# Side-chain substitutions in a minibinder against a Prevotellaceae HU domain-containing protein

An exposed strand offers backbone hydrogen bonds, nonpolar side chains favor burial, and charged groups resist leaving water. A binder must reconcile all three on the HU domain-containing protein from Prevotellaceae, where the site combines a strand with nonpolar helical surfaces bordered by arginines and lysines.

Target sequence: MIIFKVKESILKVGPRKGQKAYSAVPKAPNRFSSTWLVERIVRETSLSEGDVRNVLITLRNIVKEIVSLGGALDLGDIFSLRTVITSKMEANEKDVSVTSLKRPHIVVTWKESVRKSLGDIKVEVDNPARKKLKETEEKPAGGGGGQPHP

Starting 65-residue minibinder: MSFSESFASALEFAKREAKKGGVKVTENEDEIVFDLSEDGDSDGDDAEEAAINAVALLIYAAIFS

Structure prediction before any mutation:
């Protein structure tokens, strides 16, 4: 279960610019690291730490190569990635050049299985301002504690 | 320990690290975009490296989670 907290912000763009707005952000800092991931895989497989780190280094080099070629990679049932570069519009045809190209962006598109699995994660928002309202809202239906995720 | 919770933790970490490197990250239910088109204080090389590292971490987590 992932627990969220309320964050107040001032909107920087749009018709509500300069107004206060509220969002949910993760309550605890994500303590996840590459070291944590390596240790977990070593614990759950027969691979050594060195083997796992070599795989990660190799993946970084592969992604760098794909991005440098403007390419794409399909990871089967998990996700696909592609590099996208767009152009700004130039007034004169002769001005179209490498400087017309915008910076690249990398798009990761979820496959069905991952998208569905990520949607099943239990979440909860710790909002003191809403705790009183939430207990009132769910009492007649005998609902669970916390706000259910759809 | 499920795949979805392990991968979700890796995804949150990758997004956070990309943002620290100056990458604009946007997402919806179908995709996540690591956008290098906007950076305020770093050159594009720092943001590019951060995005590459984040994507490599996601591939790694997907294979091994």
């Amino acid at each position: 279960m992932i627990i969220f907290k309320v964050k107040e912000s001032i909107l920087k763009v749009g018709p509500r610019k300069g107004q206060k707005a509220y969002s949910a952000v993760p309550k605890a800092p994500n303590r996840f690291s590459s070291t944590w991931l390596v240790e977990r895989i070593v614990r759950e497989t027969s691979l050594s730490e060195g083997d796992v780190r070599n795989v990660l280094i190799t993946l970084r080099n592969i992604v760098k190569e794909i991005v440098s070629l403007g390419g794409a990679l399909d990871l089967g049932d998990i996700f696909s990635l592609r590099t996208v570069i767009t152009s700004k519009m130039e007034a004169n045809e002769k001005d179209v050049s490498v400087t017309s190209l915008k910076r690249p962006h990398i798009v990761v598109t979820w496959k069905e299985s991952v998208r569905k699995s990520l949607g099943d994660i239990k979440v909860e928002v710790d909002n003191p301002a809403r705790k009183k309202l939430k207990e009132t809202e769910e009492k007649p239906a005998g609902g669970g504690g916390g706000q259910p995720h759809p | 320990m499920s795949f979805s919770e392990s991968f979700a933790s890796a995804l949150e970490f990758a997004k956070r690290e990309a943002k620290k490197g100056g990458v604009k990250v946007t997402e919806n239910e179908d995709e996540i975009v690591f956008d290098l088109s906007e950076d305020g204080d770093s050159d594009g090389d720092d943001a590019e490296e951060a995005a590459i590292n984040a994507v490599a971490l996601l591939i790694y987590a997907a294979i091994f989670s």

All structures and effects on binding here were computed, and none was measured. Each candidate was built from, and compared with, the parent sequence, meaning the best design up to that point.

## I32A

For I32A, the predicted outcome was essentially no change in affinity. In the binder's second strand, alanine kept the backbone hydrogen bond to target Val108 and the contact with Trp110, but lost isoleucine's packing against Val108. That packing appeared dispensable. The parent sequence was retained.

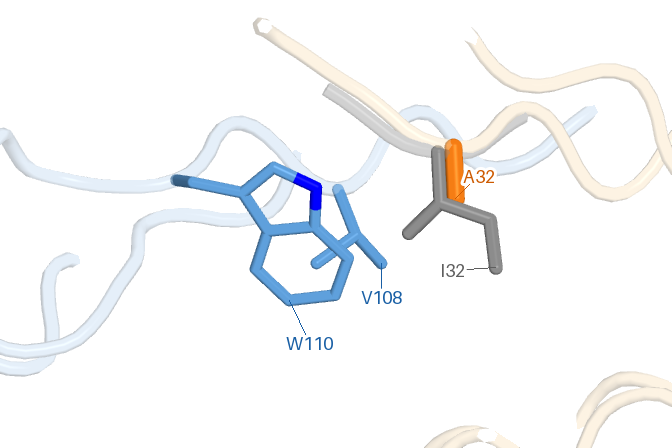
I32A beside target Val108 and Trp110, with the old side chain gray, the new one orange and target residues blue. Throughout, dashed lines are the polar contacts of just the one model drawn; some don't hold up in repeat predictions, and the text doesn't count them.

## L36P

L36P, placed in the parent sequence, favorably shifted predicted binding. In the loop after the second strand, leucine had touched target Arg103 and Pro104 and formed a backbone hydrogen bond with the latter. Proline gave up that bond and lay against Arg103 and His105. Its ring restricts the backbone, which may have held the loop in a suitable shape. This candidate became the parent sequence.

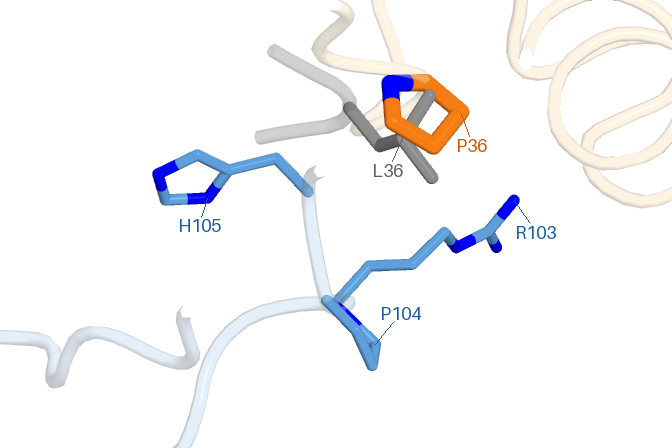
L36P with target Arg103, Pro104 and His105.

## F3Y, E5Y and F34L

Together, F3Y, E5Y and F34L destabilized the modelled complex. In the binder's first helix, position 3 traded a marginal contact with target Val114 for one with Ile78, and Tyr5 lost glutamate's hydrogen bond to the target's Met1 backbone. Binder Leu34 remained paired with target Ile106 but lacked phenylalanine's contact with Val108. Either loss could have mattered, and the candidate was dropped.

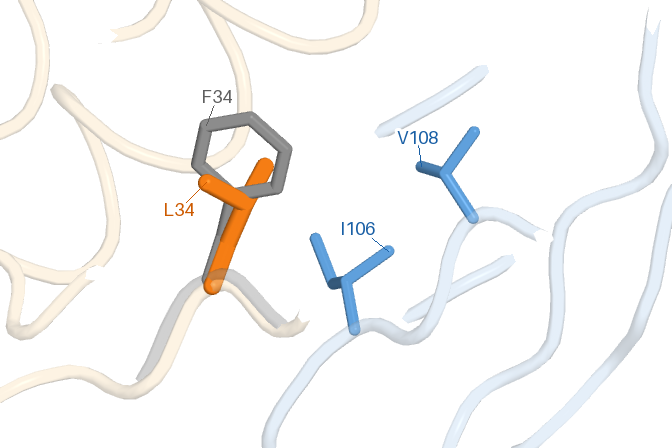
F34L with target Ile106 and Val108.

## E29Q

With E29Q, the binder was predicted to grip the target about as well as before. This loop residue only grazed target Trp110 and Arg115 in either form, so its charge probably contributed little. Glu29 stayed.

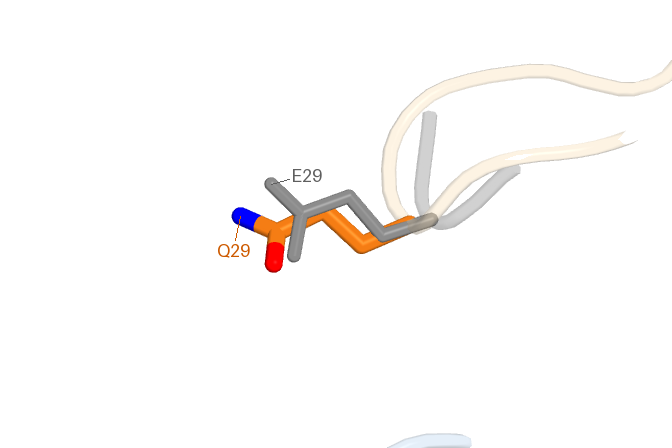
E29Q, with no target residue near enough to be drawn.

## D30I, D35S and I52M

For D30I, D35S and I52M, the predicted outcome was a large loss of affinity. The candidate could not be placed reliably on the target, leaving only the old contacts to interpret. Binder Asp30 had made a backbone hydrogen bond with target Trp110 and a salt bridge with Arg115. Binder Asp35 had touched target His105, and binder Ile52 had met target Arg60, Val63 and Lys64. Isoleucine cannot form the salt bridge, though that was only one possible cause. All three were discarded.

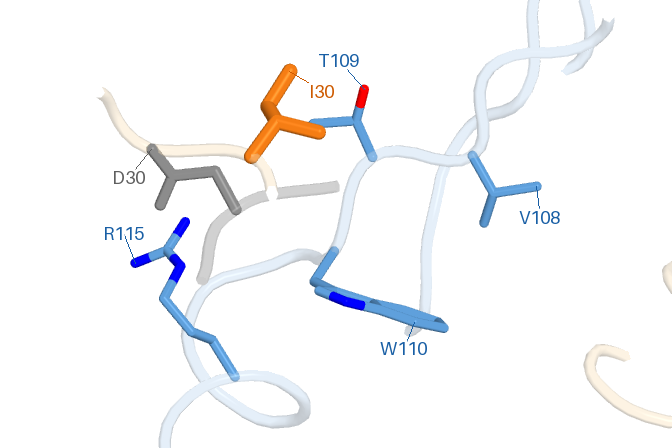
D30I, laid onto the earlier design's pose, with target Val108, Thr109, Trp110 and Arg115.

## S4A, F13L and F64H

S4A, F13L and F64H left predicted binding about where it was. Binder Ala4 still met target Ser117, and binder Leu13 still met target Phe32 and Ser33. The more polar His64 kept target Ile41 but lost Thr45 and Leu47, while binder Arg16 approached the like-charged target Arg31. Opposing effects may have cancelled, and none of the substitutions was kept.

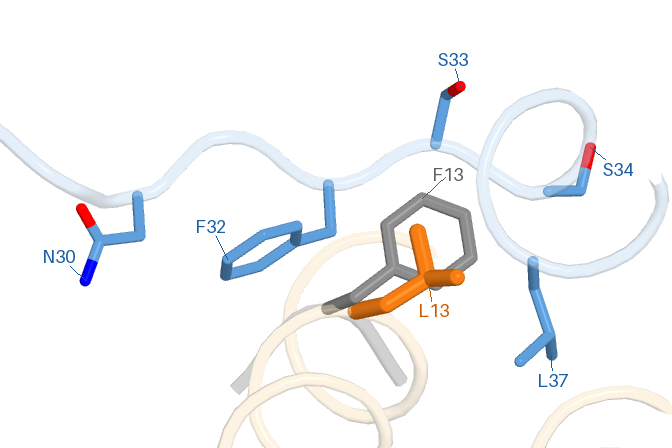
F13L with target Asn30, Phe32, Ser33, Ser34 and Leu37.

## E5W, F34V and A51Y

E5W, F34V and A51Y strongly destabilized the modelled complex, and no dependable binding arrangement emerged. The substitutions removed the glutamate that had bonded to target Met1, shortened the side chain against target Val108, and added bulk where binder Ala51 had skimmed target Ile106. Lost packing or crowding might have explained the result. The parent sequence stood.

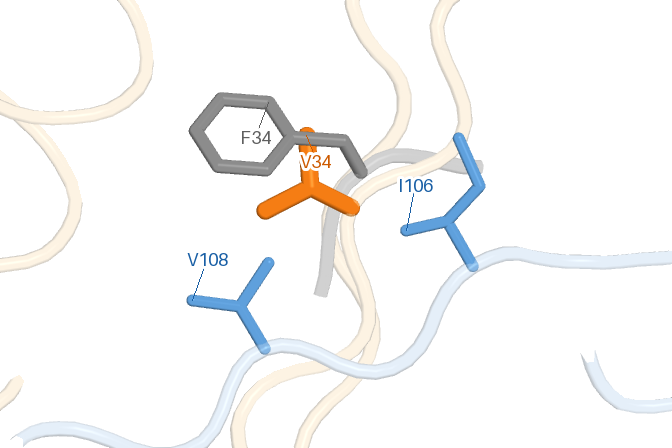
F34V with target Ile106 and Val108.

## Y60L

With Y60L, the binder was predicted to grip the target better. From the second helix, tyrosine had reached target Ile41, Val52, Leu56 and Leu59. Leucine exchanged Val52 for Leu37, and neighboring binder Leu57 gained contact with target Leu56. This aliphatic patch plausibly suited a smaller side chain with no hydroxyl to bury. The candidate became the parent sequence.

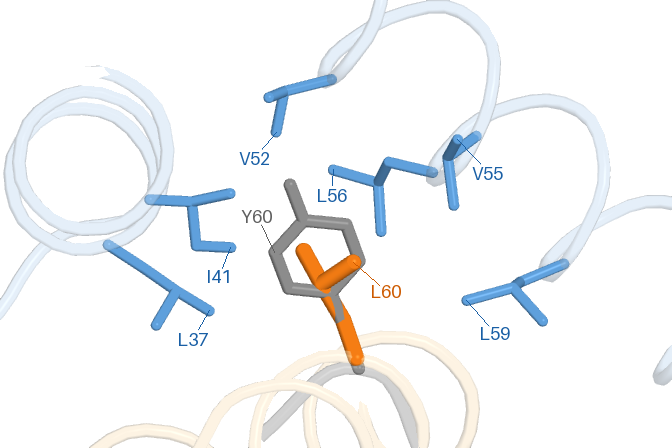
Y60L with target Leu37, Ile41, Val52, Val55, Leu56 and Leu59.

## S9Q

For S9Q, the predicted outcome was little change in affinity. Both polar residues rested against target Phe32 from the first helix, and glutamine's extra length brought no apparent advantage. Ser9 stayed.

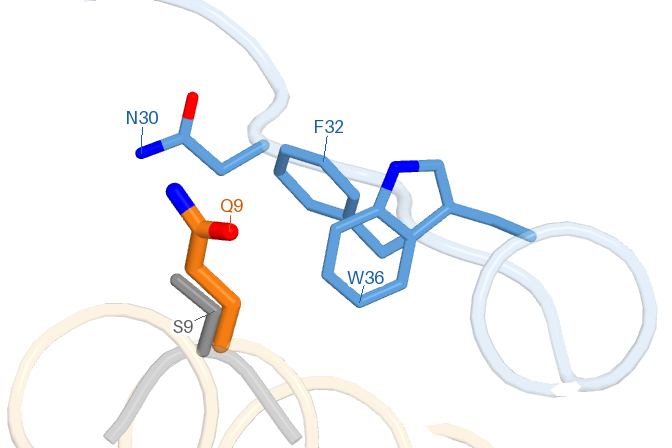
S9Q with target Asn30, Phe32 and Trp36.

## E31K, V33I and A56N

E31K, V33I and A56N unfavorably shifted predicted binding. Binder Lys31 kept contact with target Val107 but brought positive charge near Arg82. Binder Ile33 still touched target His105 and Val107, and binder Asn56 still touched target Leu59 and Arg60, although nearby second-helix contacts were lost. Charge repulsion or a polar amide in a snug site could have been responsible. The set was rejected.

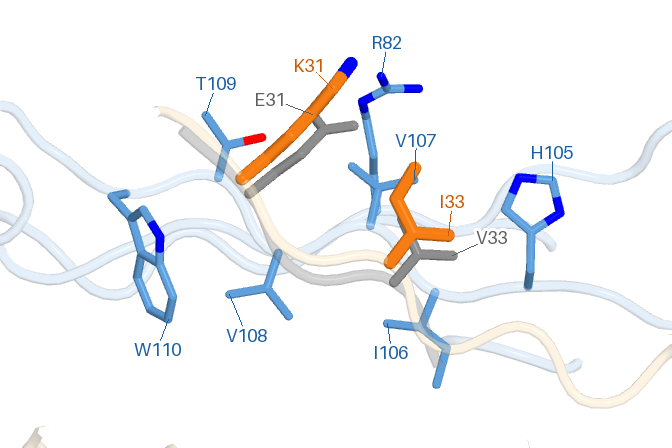
E31K and V33I with target Arg82 and the stretch from His105 to Trp110.

## N53E

N53E left the stability of the modelled complex about the same. In the second helix, glutamate made fuller contact with target Arg60 than asparagine had, but no salt bridge appeared. Proximity of opposite charges seemed insufficient, and Asn53 remained.

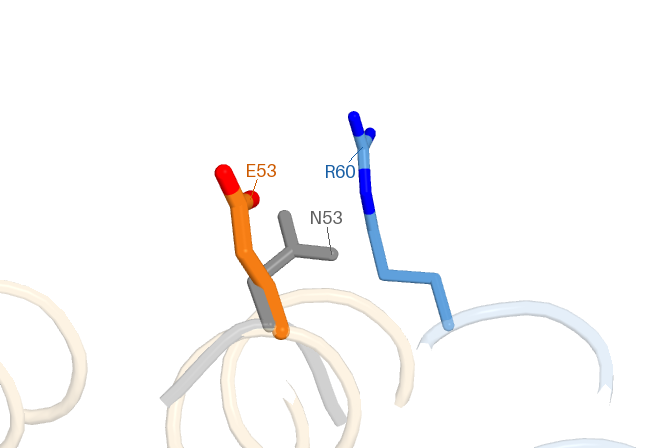
N53E with target Arg60.

## F13L, S37N and S65Q

With F13L, S37N and S65Q, the binder was predicted to grip the target better. Binder Leu13 kept target Phe32 and Ser33 but released Ser34. Neither loop serine had made a lasting contact. Now Asn37 lay against target Lys102 and Arg103 and hydrogen-bonded to the Arg103 backbone, while Gln65 brushed target Arg40 and Ile78. Binder Glu48 also gained contact with target Arg103. The new hydrogen bond offered a plausible explanation, but no substitution was tested alone. All three entered the parent sequence.

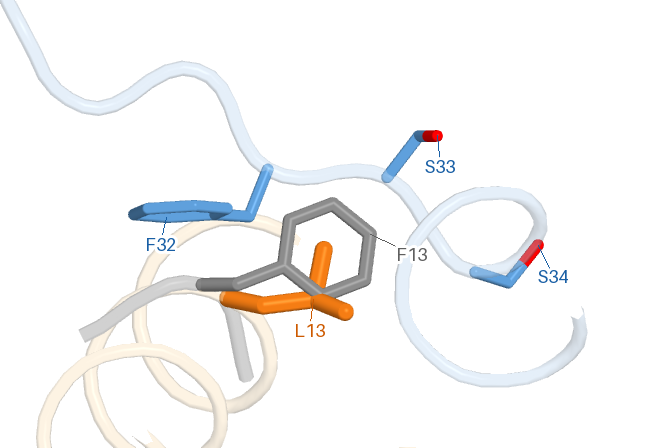
F13L with target Phe32, Ser33 and Ser34.

## F3T, G44E and E48W

For F3T, G44E and E48W, the predicted outcome was a loss of affinity. Binder Thr3 lost phenylalanine's contact with target Ser117, and Glu44 lacked even glycine's faint contact with target Arg103. Binder Trp48 reached target Val67 and Pro104 but gave up glutamate's salt bridge to Arg103. The added nonpolar contact apparently did not offset the losses, and the candidate was dropped.

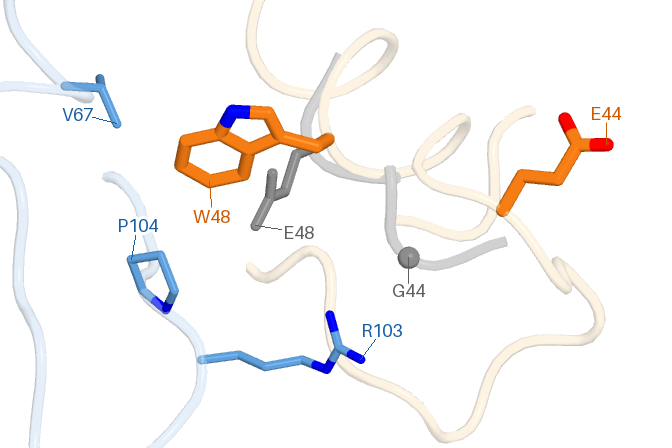
E48W and G44E with target Val67, Arg103 and Pro104.

## I32V

I32V left predicted binding roughly where it was. Valine preserved the backbone bond to target Val108 and the packing against Val108 and Trp110. As with alanine, the result suggested that this position tolerated smaller side chains. Ile32 was retained.

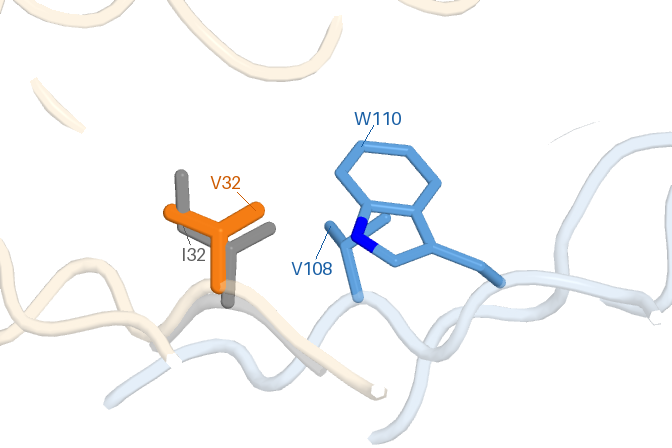
I32V with target Val108 and Trp110.

## N28D

N28D left the modelled complex about as stable as before. Both residues, in the binder's first strand, only skirted target Trp110, and the new charge found no partner. Asn28 stayed.

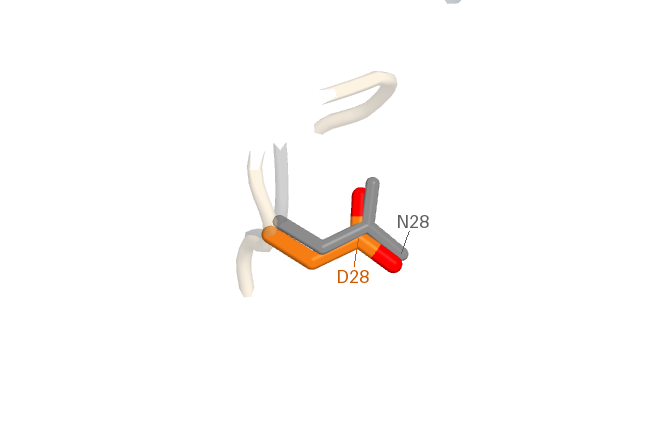
N28D, with no target residue within drawing range.

## F7T

With F7T, the binder was predicted to grip the target worse. From the first helix, phenylalanine had spanned target Phe79, Trp110 and Val114, whereas threonine reached only Trp110. Binder Ala8 and Leu11 also lost their contacts with target Ile121 and Leu118. A small polar residue probably underfilled this aromatic pocket, and a new salt bridge from binder Glu31 to target Arg82 did not make up for it. Phe7 was kept.

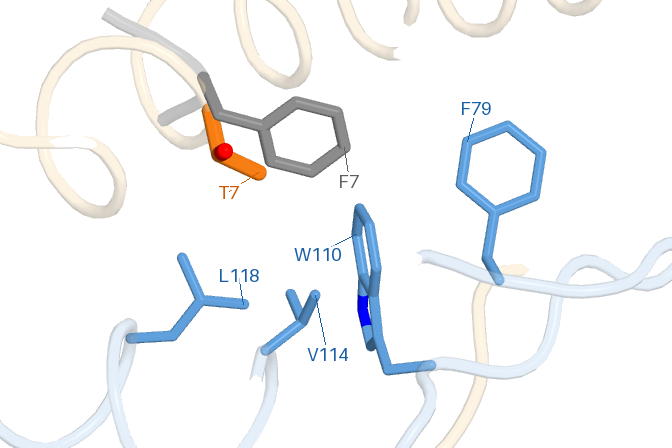
F7T with target Phe79, Trp110, Val114 and Leu118.

## S9Q in the updated parent sequence

For S9Q in this background, the predicted outcome was again little change in affinity. Serine and glutamine both touched target Phe32 and Trp36, so the longer side chain found no new partner. Ser9 remained.

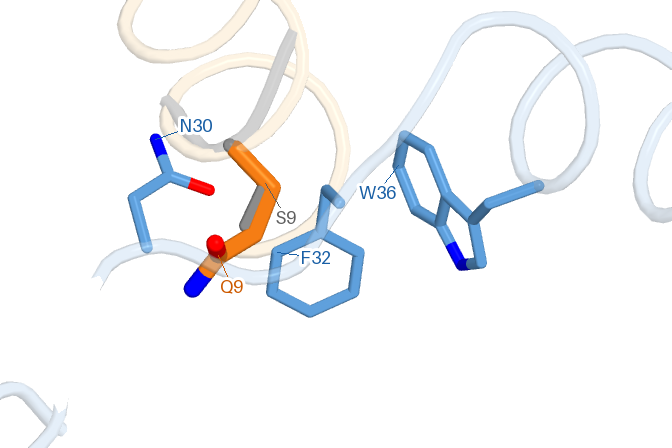
S9Q with target Asn30, Phe32 and Trp36.

## What this target wants from a binder

The best design carried F13L, L36P, S37N, Y60L and S65Q. Its predicted binding was far better than that of the start, and its interface was modelled with confidence.

Final sequence: MSFSESFASALELAKREAKKGGVKVTENEDEIVFDPNEDGDSDGDDAEEAAINAVALLILAAIFQ

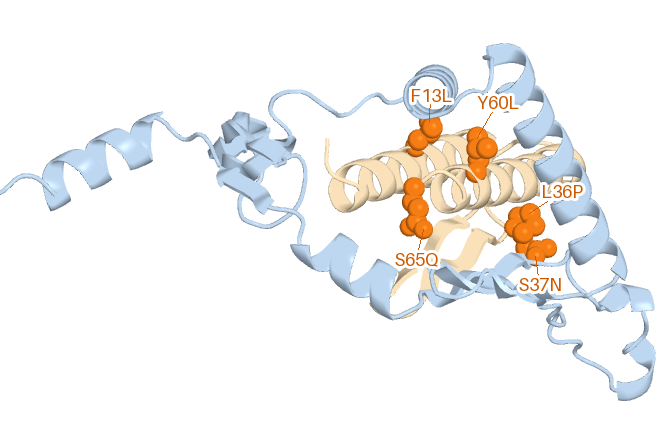
The final complex, with the target pale blue, the binder pale orange and side chains that differ from the start as orange spheres.

The predictions favored a large aromatic residue at binder position 7, against target Phe79, Trp110 and Val114, and leucine over tyrosine at position 60, against the target's aliphatic helical patch. Binder residues 30, 32 and 34 paired through their backbones with the target's strand, and proline was preferred just beyond it at position 36. Substitutions tried singly at binder positions 9, 28, 29, 32 and 53 made little difference.

With less certainty, because these changes came in groups, the predictions favored Phe34 in the binder's strand, a hydrogen-bonding Asn37, and acidic residues at positions 30 and 48 facing target Arg115 and Arg103. They argued against a small polar residue at position 7 and, more tentatively, against positive charge near target Arg82, bulk at binder position 51, and trading salt bridges for nonpolar side chains.